The target is immunity protein 53 of a polymorphic toxin system, from Actinomycetes: MIRFDLAEFAAAVHRCAPRWERAGIRWTLTFGPEYDKPAAWVDCETGDSTGHLIVWTSGEAELDTADLTTGIVHPTHYDLTGPQELHTCLDELTNRLTGTV

The starting binder is a nanobody, numbered sequentially along its chain: QVQLQESGGGLVQAGGSLRLSCAASGHTSIINAMGWFRQAPGKEREFVGAIRVRVGITSYADSVKDRFTISRDNAKNTVYLEMNNLKPEDTAVYYCAAGLGGLLGIRDGRYVDYWGQGTQVTVSS

Here is the predicted structure of the unmutated complex.
């Protein structure tokens, strides 16, 4: 079984960070505890919305965005097979926070 | 590590109400979602409801949707389950759950990272 590399996730987050910062999105990258199923995640915030994208070493990922003005939560699950698919998850996170038309 | 401590279980008559509490301690800053599961004798553990702890948005199982409410007190790192109009079918051990992921990860049970020990709720007819 191929274990997903959390360092690749961190690299992908750092490639997105300039775009987020230009859009006024605050972001924080966290690595979780070293237990049975290691994970890393990025939290993003605007004044009106939040996003939480977590990736586990299993390749599973969850994007959970919330619009604070409406109370709507939009969860999405991904089964990542390689780091190339990280841009899909991160683009979706970014689009939800920026309200892309 | 995170520890979860449930309280508030007990015996209540049908139609009654009960409030459960779950206090989180330890490295609580990594928790993104908390929720409740229950397990009746001879049945599988089932999802009851969950809350995004920092933003307060909730999700519930259809079977409890209009009767149960989850709320939070972030200053105390505590979530509550208010159960109203209780039925004998609600009799179960109720478990607090917490996770690093969002509501979907809790709801499906796949990525519950921390479990409490459980508290018994018994609803008599």
């Amino acid at each position: 079984m191929i274990r997903f590399d959390l360092a690749e996730f961190a690299a992908a987050v750092h490639r997105c960070a300039p775009r987020w910062e230009r859009a006024g999105i605050r972001w924080t990258l966290t690595f979780g505890p070293e237990y049975d199923k290691p994970a890393a995640w990025v939290d993003c915030e605007t004044g009106d919305s939040t996003g939480h994208l977590i990736v586990w070493t299993s390749g599973e990922a969850e994007l959970d965005t919330a619009d604070l003005t409406t109370g709507i939560v939009h969860p999405t699950h991904y089964d990542l097979t390689g780091p190339q698919e990280l841009h899909t998850c991160l683009d979706e996170l970014t689009n939800r926070l920026t309200g892309t038309v | 590590q995170v520890q979860l401590q449930e309280s508030g279980g007990g015996l209540v008559q049908a139609g009654g109400s009960l409030r459960l509490s779950c206090a989180a301690s330890g490295h609580t800053s990594i928790i993104n979602a908390m929720g409740w599961f229950r397990q009746a004798p001879g049945k599988e553990r089932e999802f009851v409801g969950a809350i995004r702890v920092r933003v307060g948005i909730t999700s519930y199982a259809d079977s409890v949707k209009d009767r149960f409410t989850i709320s939070r007190d972030n200053a105390k790192n505590t979530v509550y389950l208010e159960m109203n109009n209780l039925k004998p079918e609600d009799t179960a051990v109720y478990y607090c759950a917490a996770g690093l992921g969002g509501l979907l990860g809790i709801r499906d049970g796949r990525y519950v990272d921390y479990w409490g020990q459980g508290t018994q709720v018994t609803v008599s007819s």

Every structure and binding outcome described here comes from computation, and none from experiment.

The binder's Tyr111, in the CDR3 loop, rests against the target's Trp56 and Glu60 and hydrogen-bonds to that glutamate. What happens when Y111F removes its hydroxyl?

Prediction: Modelled binding is about the same, and the starting design stays. Phe111 loses the hydrogen bond but still touches both residues and adds the target's His77. The ring seems to matter more than the hydroxyl.

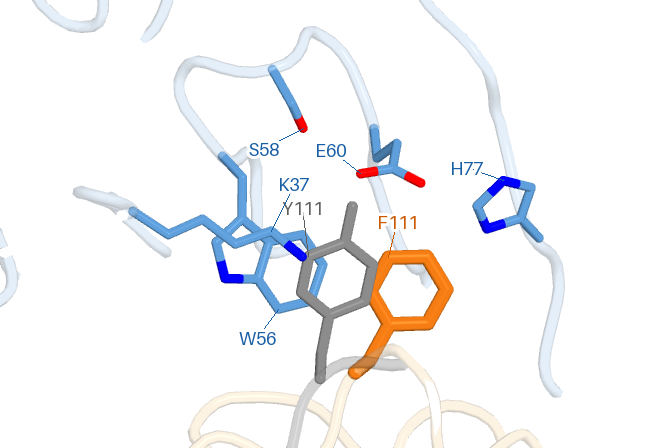
Y111F, with the old side chain gray, the new one orange, and target residues including Trp56, Glu60 and His77 blue. Each close-up shows one of several predicted models, with close polar atoms joined by dashes; the discussion ignores those that don't recur across predictions.

In CDR1, Asn32 lies against the target's His52. How does N32M, with its longer, nonpolar side chain, compare?

Prediction: This variant is a poorer predicted binder and is dropped. Met32 still meets His52, so the contacts alone do not explain the loss.

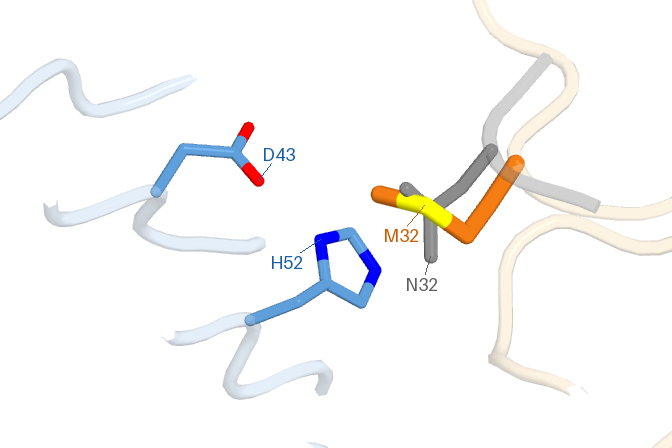
N32M beside the target's Asp43 and His52.

The binder's Arg54, in CDR2, forms a salt bridge with the target's Asp43. Leu104, in CDR3, touches the target's Glu62, Pro75 and His77, and its backbone hydrogen-bonds to Glu62. What do R54N and L104V do together?

Prediction: Predicted binding is weaker, and neither mutation is kept. Asn54 has no stable partner, and Val104 loses both His77 and the backbone bond. A new hydrogen bond from the binder's Tyr114 to the target's Asp36 apparently fails to compensate. Either mutation could be responsible.

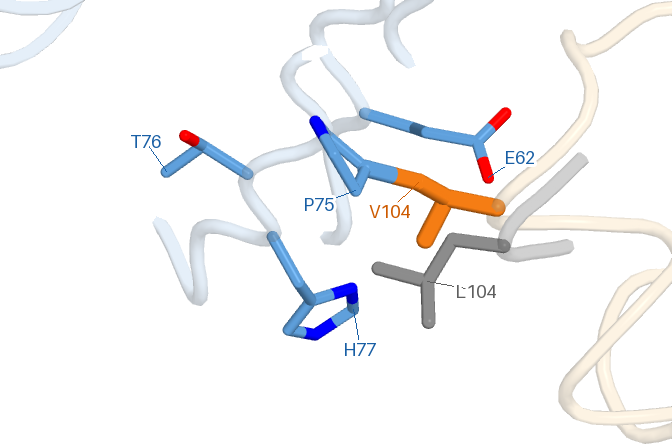
L104V with the target's Glu62, Pro75, Thr76 and His77.

Leu100, in CDR3, leans on the target's Trp41 while its backbone hydrogen-bonds to the target's His52. What if L100F makes it aromatic?

Prediction: Predicted binding is stronger, making this the best design so far. Phe100 preserves those contacts and also reaches the target's Pro33. A broad, flat ring probably covers the nonpolar faces of proline and tryptophan more fully than leucine does.

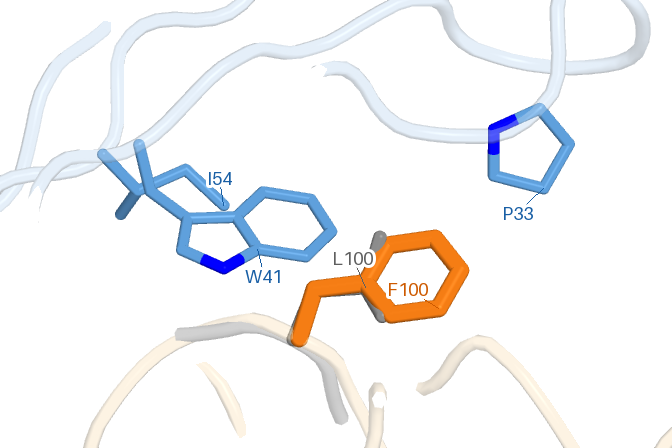
L100F with the target's Pro33, Trp41 and Ile54.

Next door, the binder's Gly101 only grazes the target's His52, Ile54 and Glu62. What comes of giving it a hydrophobic side chain with G101L?

Prediction: By the model, the variant is far less likely to bind, so glycine stays. Leu101 reaches the target's Trp56, while the binder's Tyr111 loses a contact with the target's Lys37. Leucine may be too bulky for a place where the loop runs close to the target's strands.

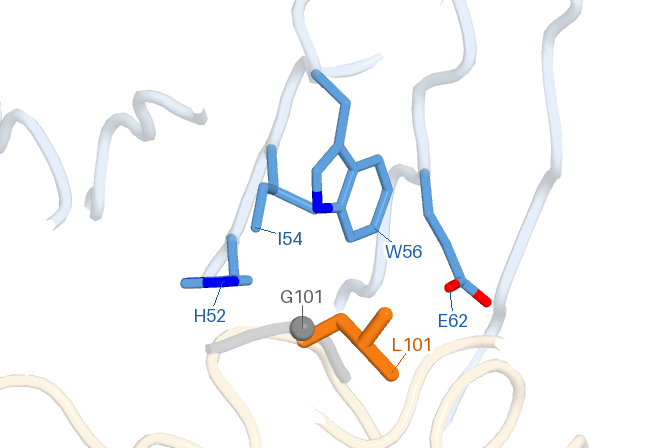
G101L among the target's His52, Ile54, Trp56 and Glu62.

Ile57, in CDR2, sits on the target's Gly71 and Val73. Does it matter if I57L moves the branch in its side chain?

Prediction: Modelled binding hardly changes, and isoleucine is retained. Leu57 covers the same residues, suggesting that this patch accepts either hydrophobic shape.

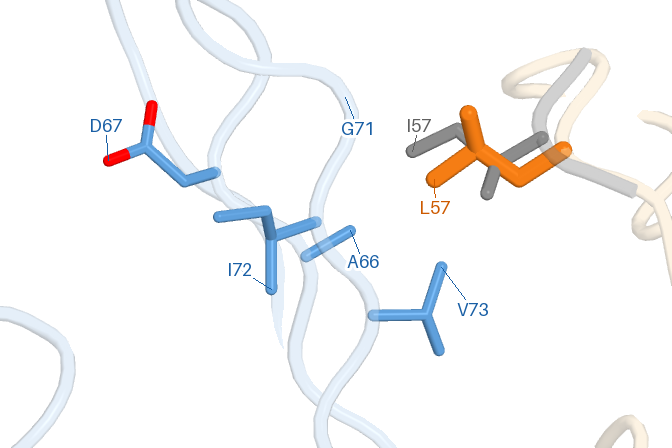
I57L near the target's Ala66, Gly71 and Val73.

The binder's Gly101 still just brushes the target's His52, Ile54 and Glu62. How does an aromatic ring fare there, in G101Y?

Prediction: It gives a far poorer predicted binder and is discarded. The binder cannot be placed on the target reliably, so there are no new contacts to interpret. Crowding is a plausible cause, as with leucine.

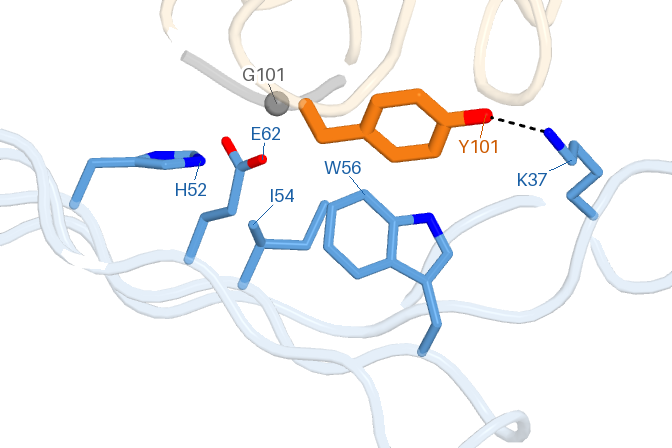
G101Y with the target's His52, Ile54, Trp56 and Glu62.

Arg52, in CDR2, lies along the target's Asp64 and forms a salt bridge with it. What follows from R52N, which makes it short and neutral?

Prediction: Computed binding weakens, so arginine remains. Asn52 makes only a glancing contact with the target's Val73, although the backbone of the binder's Gly102 gains a hydrogen bond to Asp64. Arginine's reach, its charge or both probably suit this acidic spot.

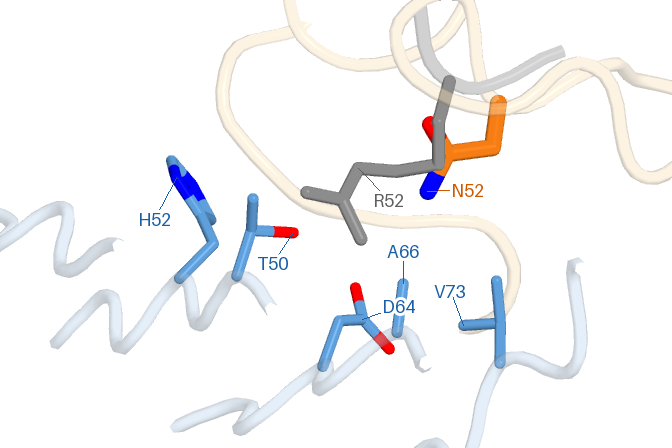
R52N near the target's Thr50, Asp64 and Val73.

The binder's Arg54 pairs with the target's Asp43, and its Phe100 covers the target's Pro33 and Trp41. Suppose R54T is combined with F100L, a return to leucine: what then?

Prediction: The pair is less likely to bind, by the model, and is set aside. Thr54 holds no lasting contact. Leu100 keeps Trp41 and its backbone bond but trades Pro33 for the target's Ile54, while the binder's Tyr111 shifts from the target's Lys37 to His77. Undoing the earlier gain could be explanation enough, so the cost of R54T is uncertain.

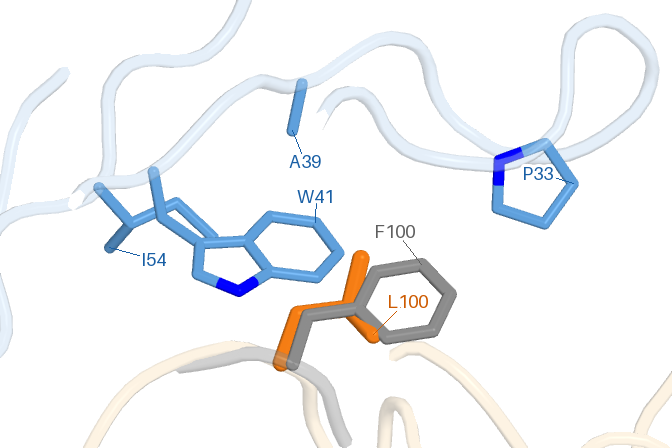
F100L with the target's Pro33, Trp41 and Ile54.

In the best design so far, Leu104 touches the target's Glu62, Pro75 and Thr76, with a backbone hydrogen bond to Glu62. What does a positive charge do here, in L104R?

Prediction: Predicted binding is essentially level, and leucine stays. Arg104 keeps the backbone bond and lies against the target's Pro75 and His77 without forming a salt bridge. The backbone may count for more here than the side chain.

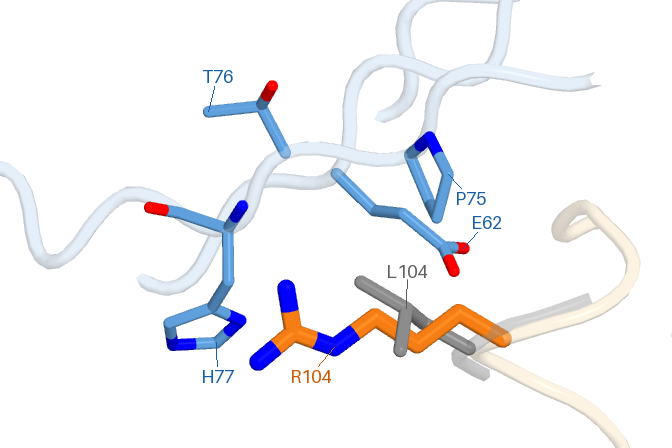
L104R beside the target's Glu62, Pro75, Thr76 and His77.

The binder's Arg54 bridges to the target's Asp43, while its Tyr111 touches the target's Lys37, Trp56 and Glu60, hydrogen-bonding to the last. Where do R54G and Y111R leave the design?

Prediction: They leave it a poorer predicted binder, and neither is carried forward. Gly54 has no consistent contact. Arg111 stays against Trp56, forms salt bridges with the target's Glu60 and Glu62, and hydrogen-bonds to its His77. These gains may be outweighed by losing Arg54, the aromatic ring or both.

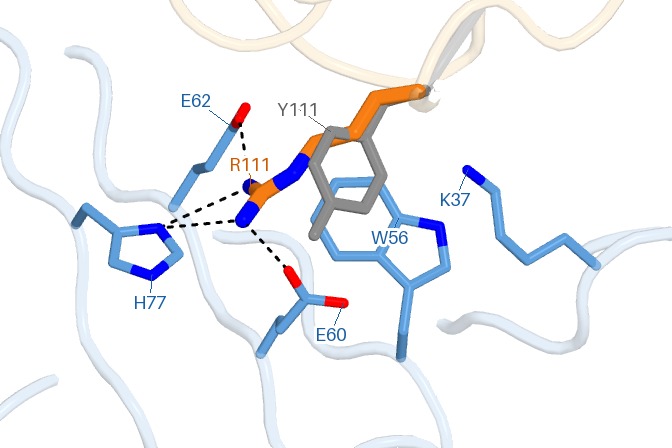
Y111R among the target's Trp56, Glu60, Glu62 and His77.

Val55, in CDR2, nestles against the target's Leu68, and Tyr114, in CDR3, skims the target's Pro33. What is the effect of V55S with Y114H?

Prediction: Binding is predicted to be weaker, so both are dropped. Ser55 scarcely reaches Leu68, His114 settles against the target's Tyr35, and several other contacts rearrange. Losing the hydrophobic pairing with Leu68 is a reasonable suspect, but this variant cannot separate the mutations.

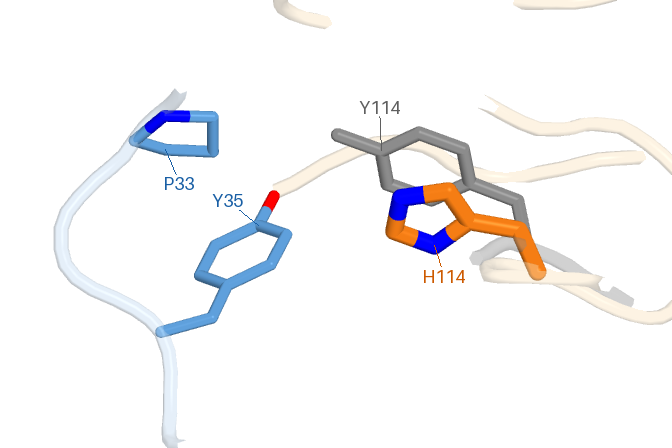
Y114H with the target's Pro33 and Tyr35.

The binder's Asn32 touches the target's His52, and its Tyr111 meets the target's Lys37, Trp56 and Glu60. How does N32Y fare alongside Y111F?

Prediction: Together they make a better predicted binder, and both join L100F in the best design so far. Tyr32 keeps His52 and extends to the target's Asp64, hydrogen-bonding to it. Phe111 gives up Lys37 and the Glu60 hydrogen bond but gains the target's His77, while the binder's Arg52 picks up the target's Val73. Since Y111F alone was neutral, Tyr32 is the likelier contributor, though that comparison used an earlier design. Its ring and hydroxyl may supply what methionine could not.

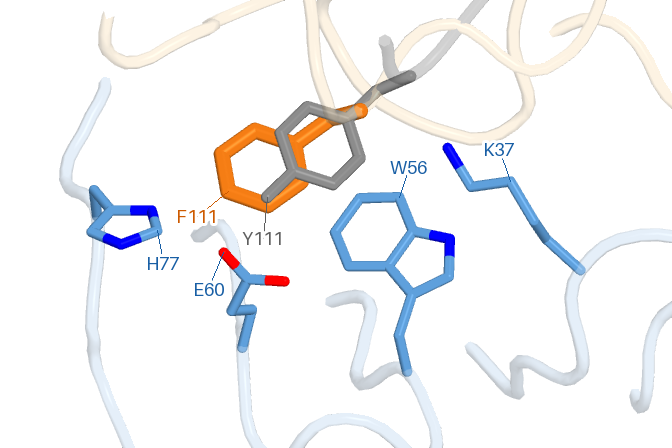
Y111F with the target's Lys37, Trp56, Glu60 and His77.

The binder's Phe100 rests on the target's Pro33 and Trp41, and its Gly101 lightly contacts the target's His52, Ile54 and Glu62. What if F100W and G101R enlarge both?

Prediction: Predicted binding is far weaker, and the pair is rejected. No trustworthy arrangement of the complex emerges. The result resembles those of other large residues at binder position 101, although tryptophan may share the blame.

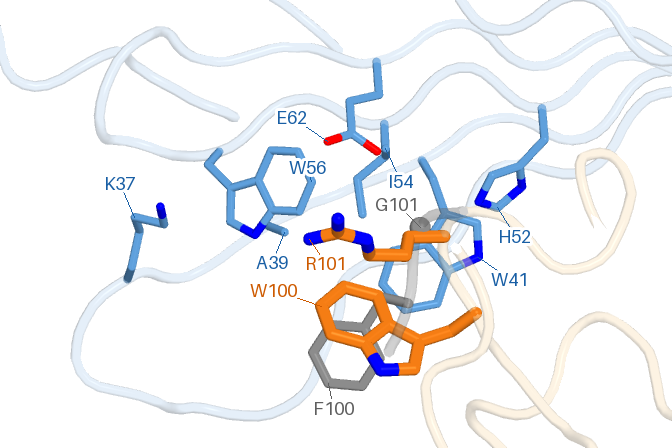
F100W and G101R with the target's Trp41, His52, Ile54, Trp56 and Glu62.

And G101A, which adds a methyl group to the same binder glycine, still in faint contact with the target's His52, Ile54 and Glu62?

Prediction: This variant is more likely to bind, by the model, and becomes the best design so far. Ala101 touches the target's Trp56, as leucine did, but presumably without crowding the loop. The binder's Arg52 gains a hydrogen bond to the target's Thr50 and leaves Val73. The target's Asp64 now hydrogen-bonds to the backbone of the binder's Leu103 instead of to Tyr32. The gain comes even though the binder's Arg110 loses a backbone bond to the target's Lys37 and their positive charges draw close.

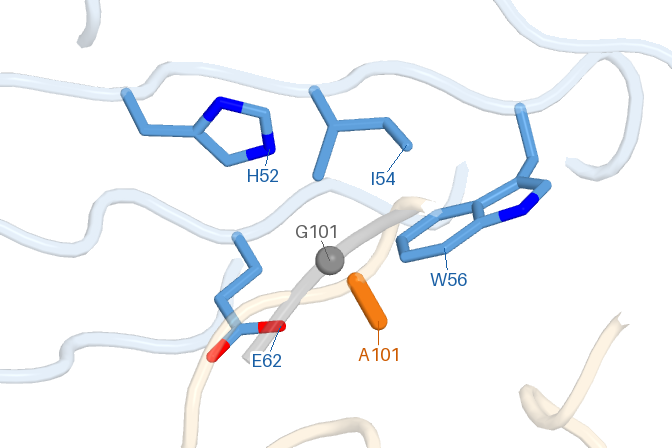
G101A among the target's His52, Ile54, Trp56 and Glu62.

With the binder's Ala101 against the target's Trp56, what does the branched side chain of A101V bring?

Prediction: Modelled binding is weaker, and alanine is kept. Val101 contacts Trp56 and the target's Glu62, and the binder's Tyr32 regains its hydrogen bond. However, the binder's Leu104 loses its backbone bond to Glu62, and its Phe111 loses a contact with the target's Lys37. Even valine seems large enough to disturb the loop's fit.

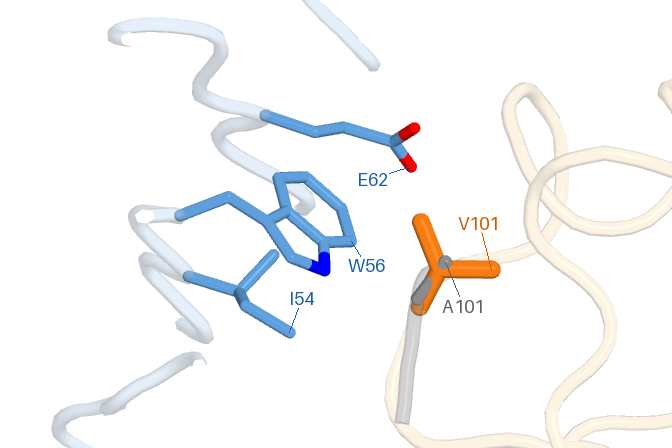
A101V beside the target's Ile54, Trp56 and Glu62.

The best design overall carries N32Y, L100F, G101A and Y111F, and is a far better predicted binder than the start, with a confidently modelled interface: QVQLQESGGGLVQAGGSLRLSCAASGHTSIIYAMGWFRQAPGKEREFVGAIRVRVGITSYADSVKDRFTISRDNAKNTVYLEMNNLKPEDTAVYYCAAGFAGLLGIRDGRFVDYWGQGTQVTVSS

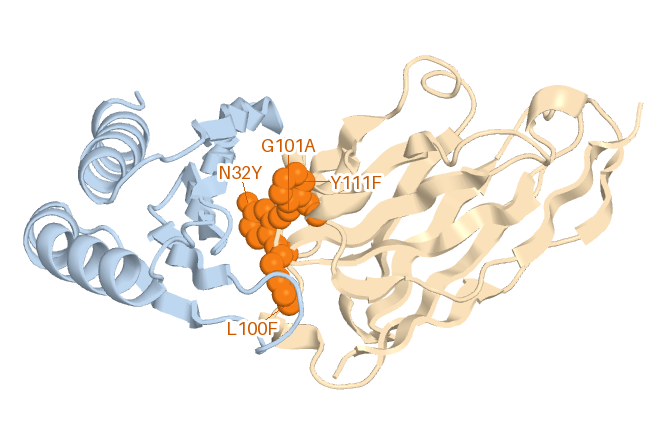
The whole final complex, with the target pale blue, the binder pale orange and the side chains that differ from the start as orange spheres.

What, then, does this target want? The predictions favor a CDR3 lying close against its strands, with the backbone of binder residues 100 and 102 to 105 hydrogen-bonding to the target's His52, Glu62 and Asp64. They favor phenylalanine at binder position 100, over the target's Pro33 and Trp41, and alanine at 101, against its Trp56. Either phenylalanine or tyrosine serves at 111, beside the binder's Arg110 and its salt bridge to the target's Glu60.

In the other loops, the favored design has tyrosine at 32, spanning the target's His52 and Asp64, arginine at 52, and hydrophobic residues at 55 and 57 for the target's Leu68 and Val73. Keeping the binder's Arg54 is prudent but less certain: every variant replacing it is a poorer predicted binder, yet each carries another mutation, and its salt bridge is not among the final contacts. The predictions argue against methionine at 32, against asparagine at 52 and, above all, against side chains larger than alanine at 101.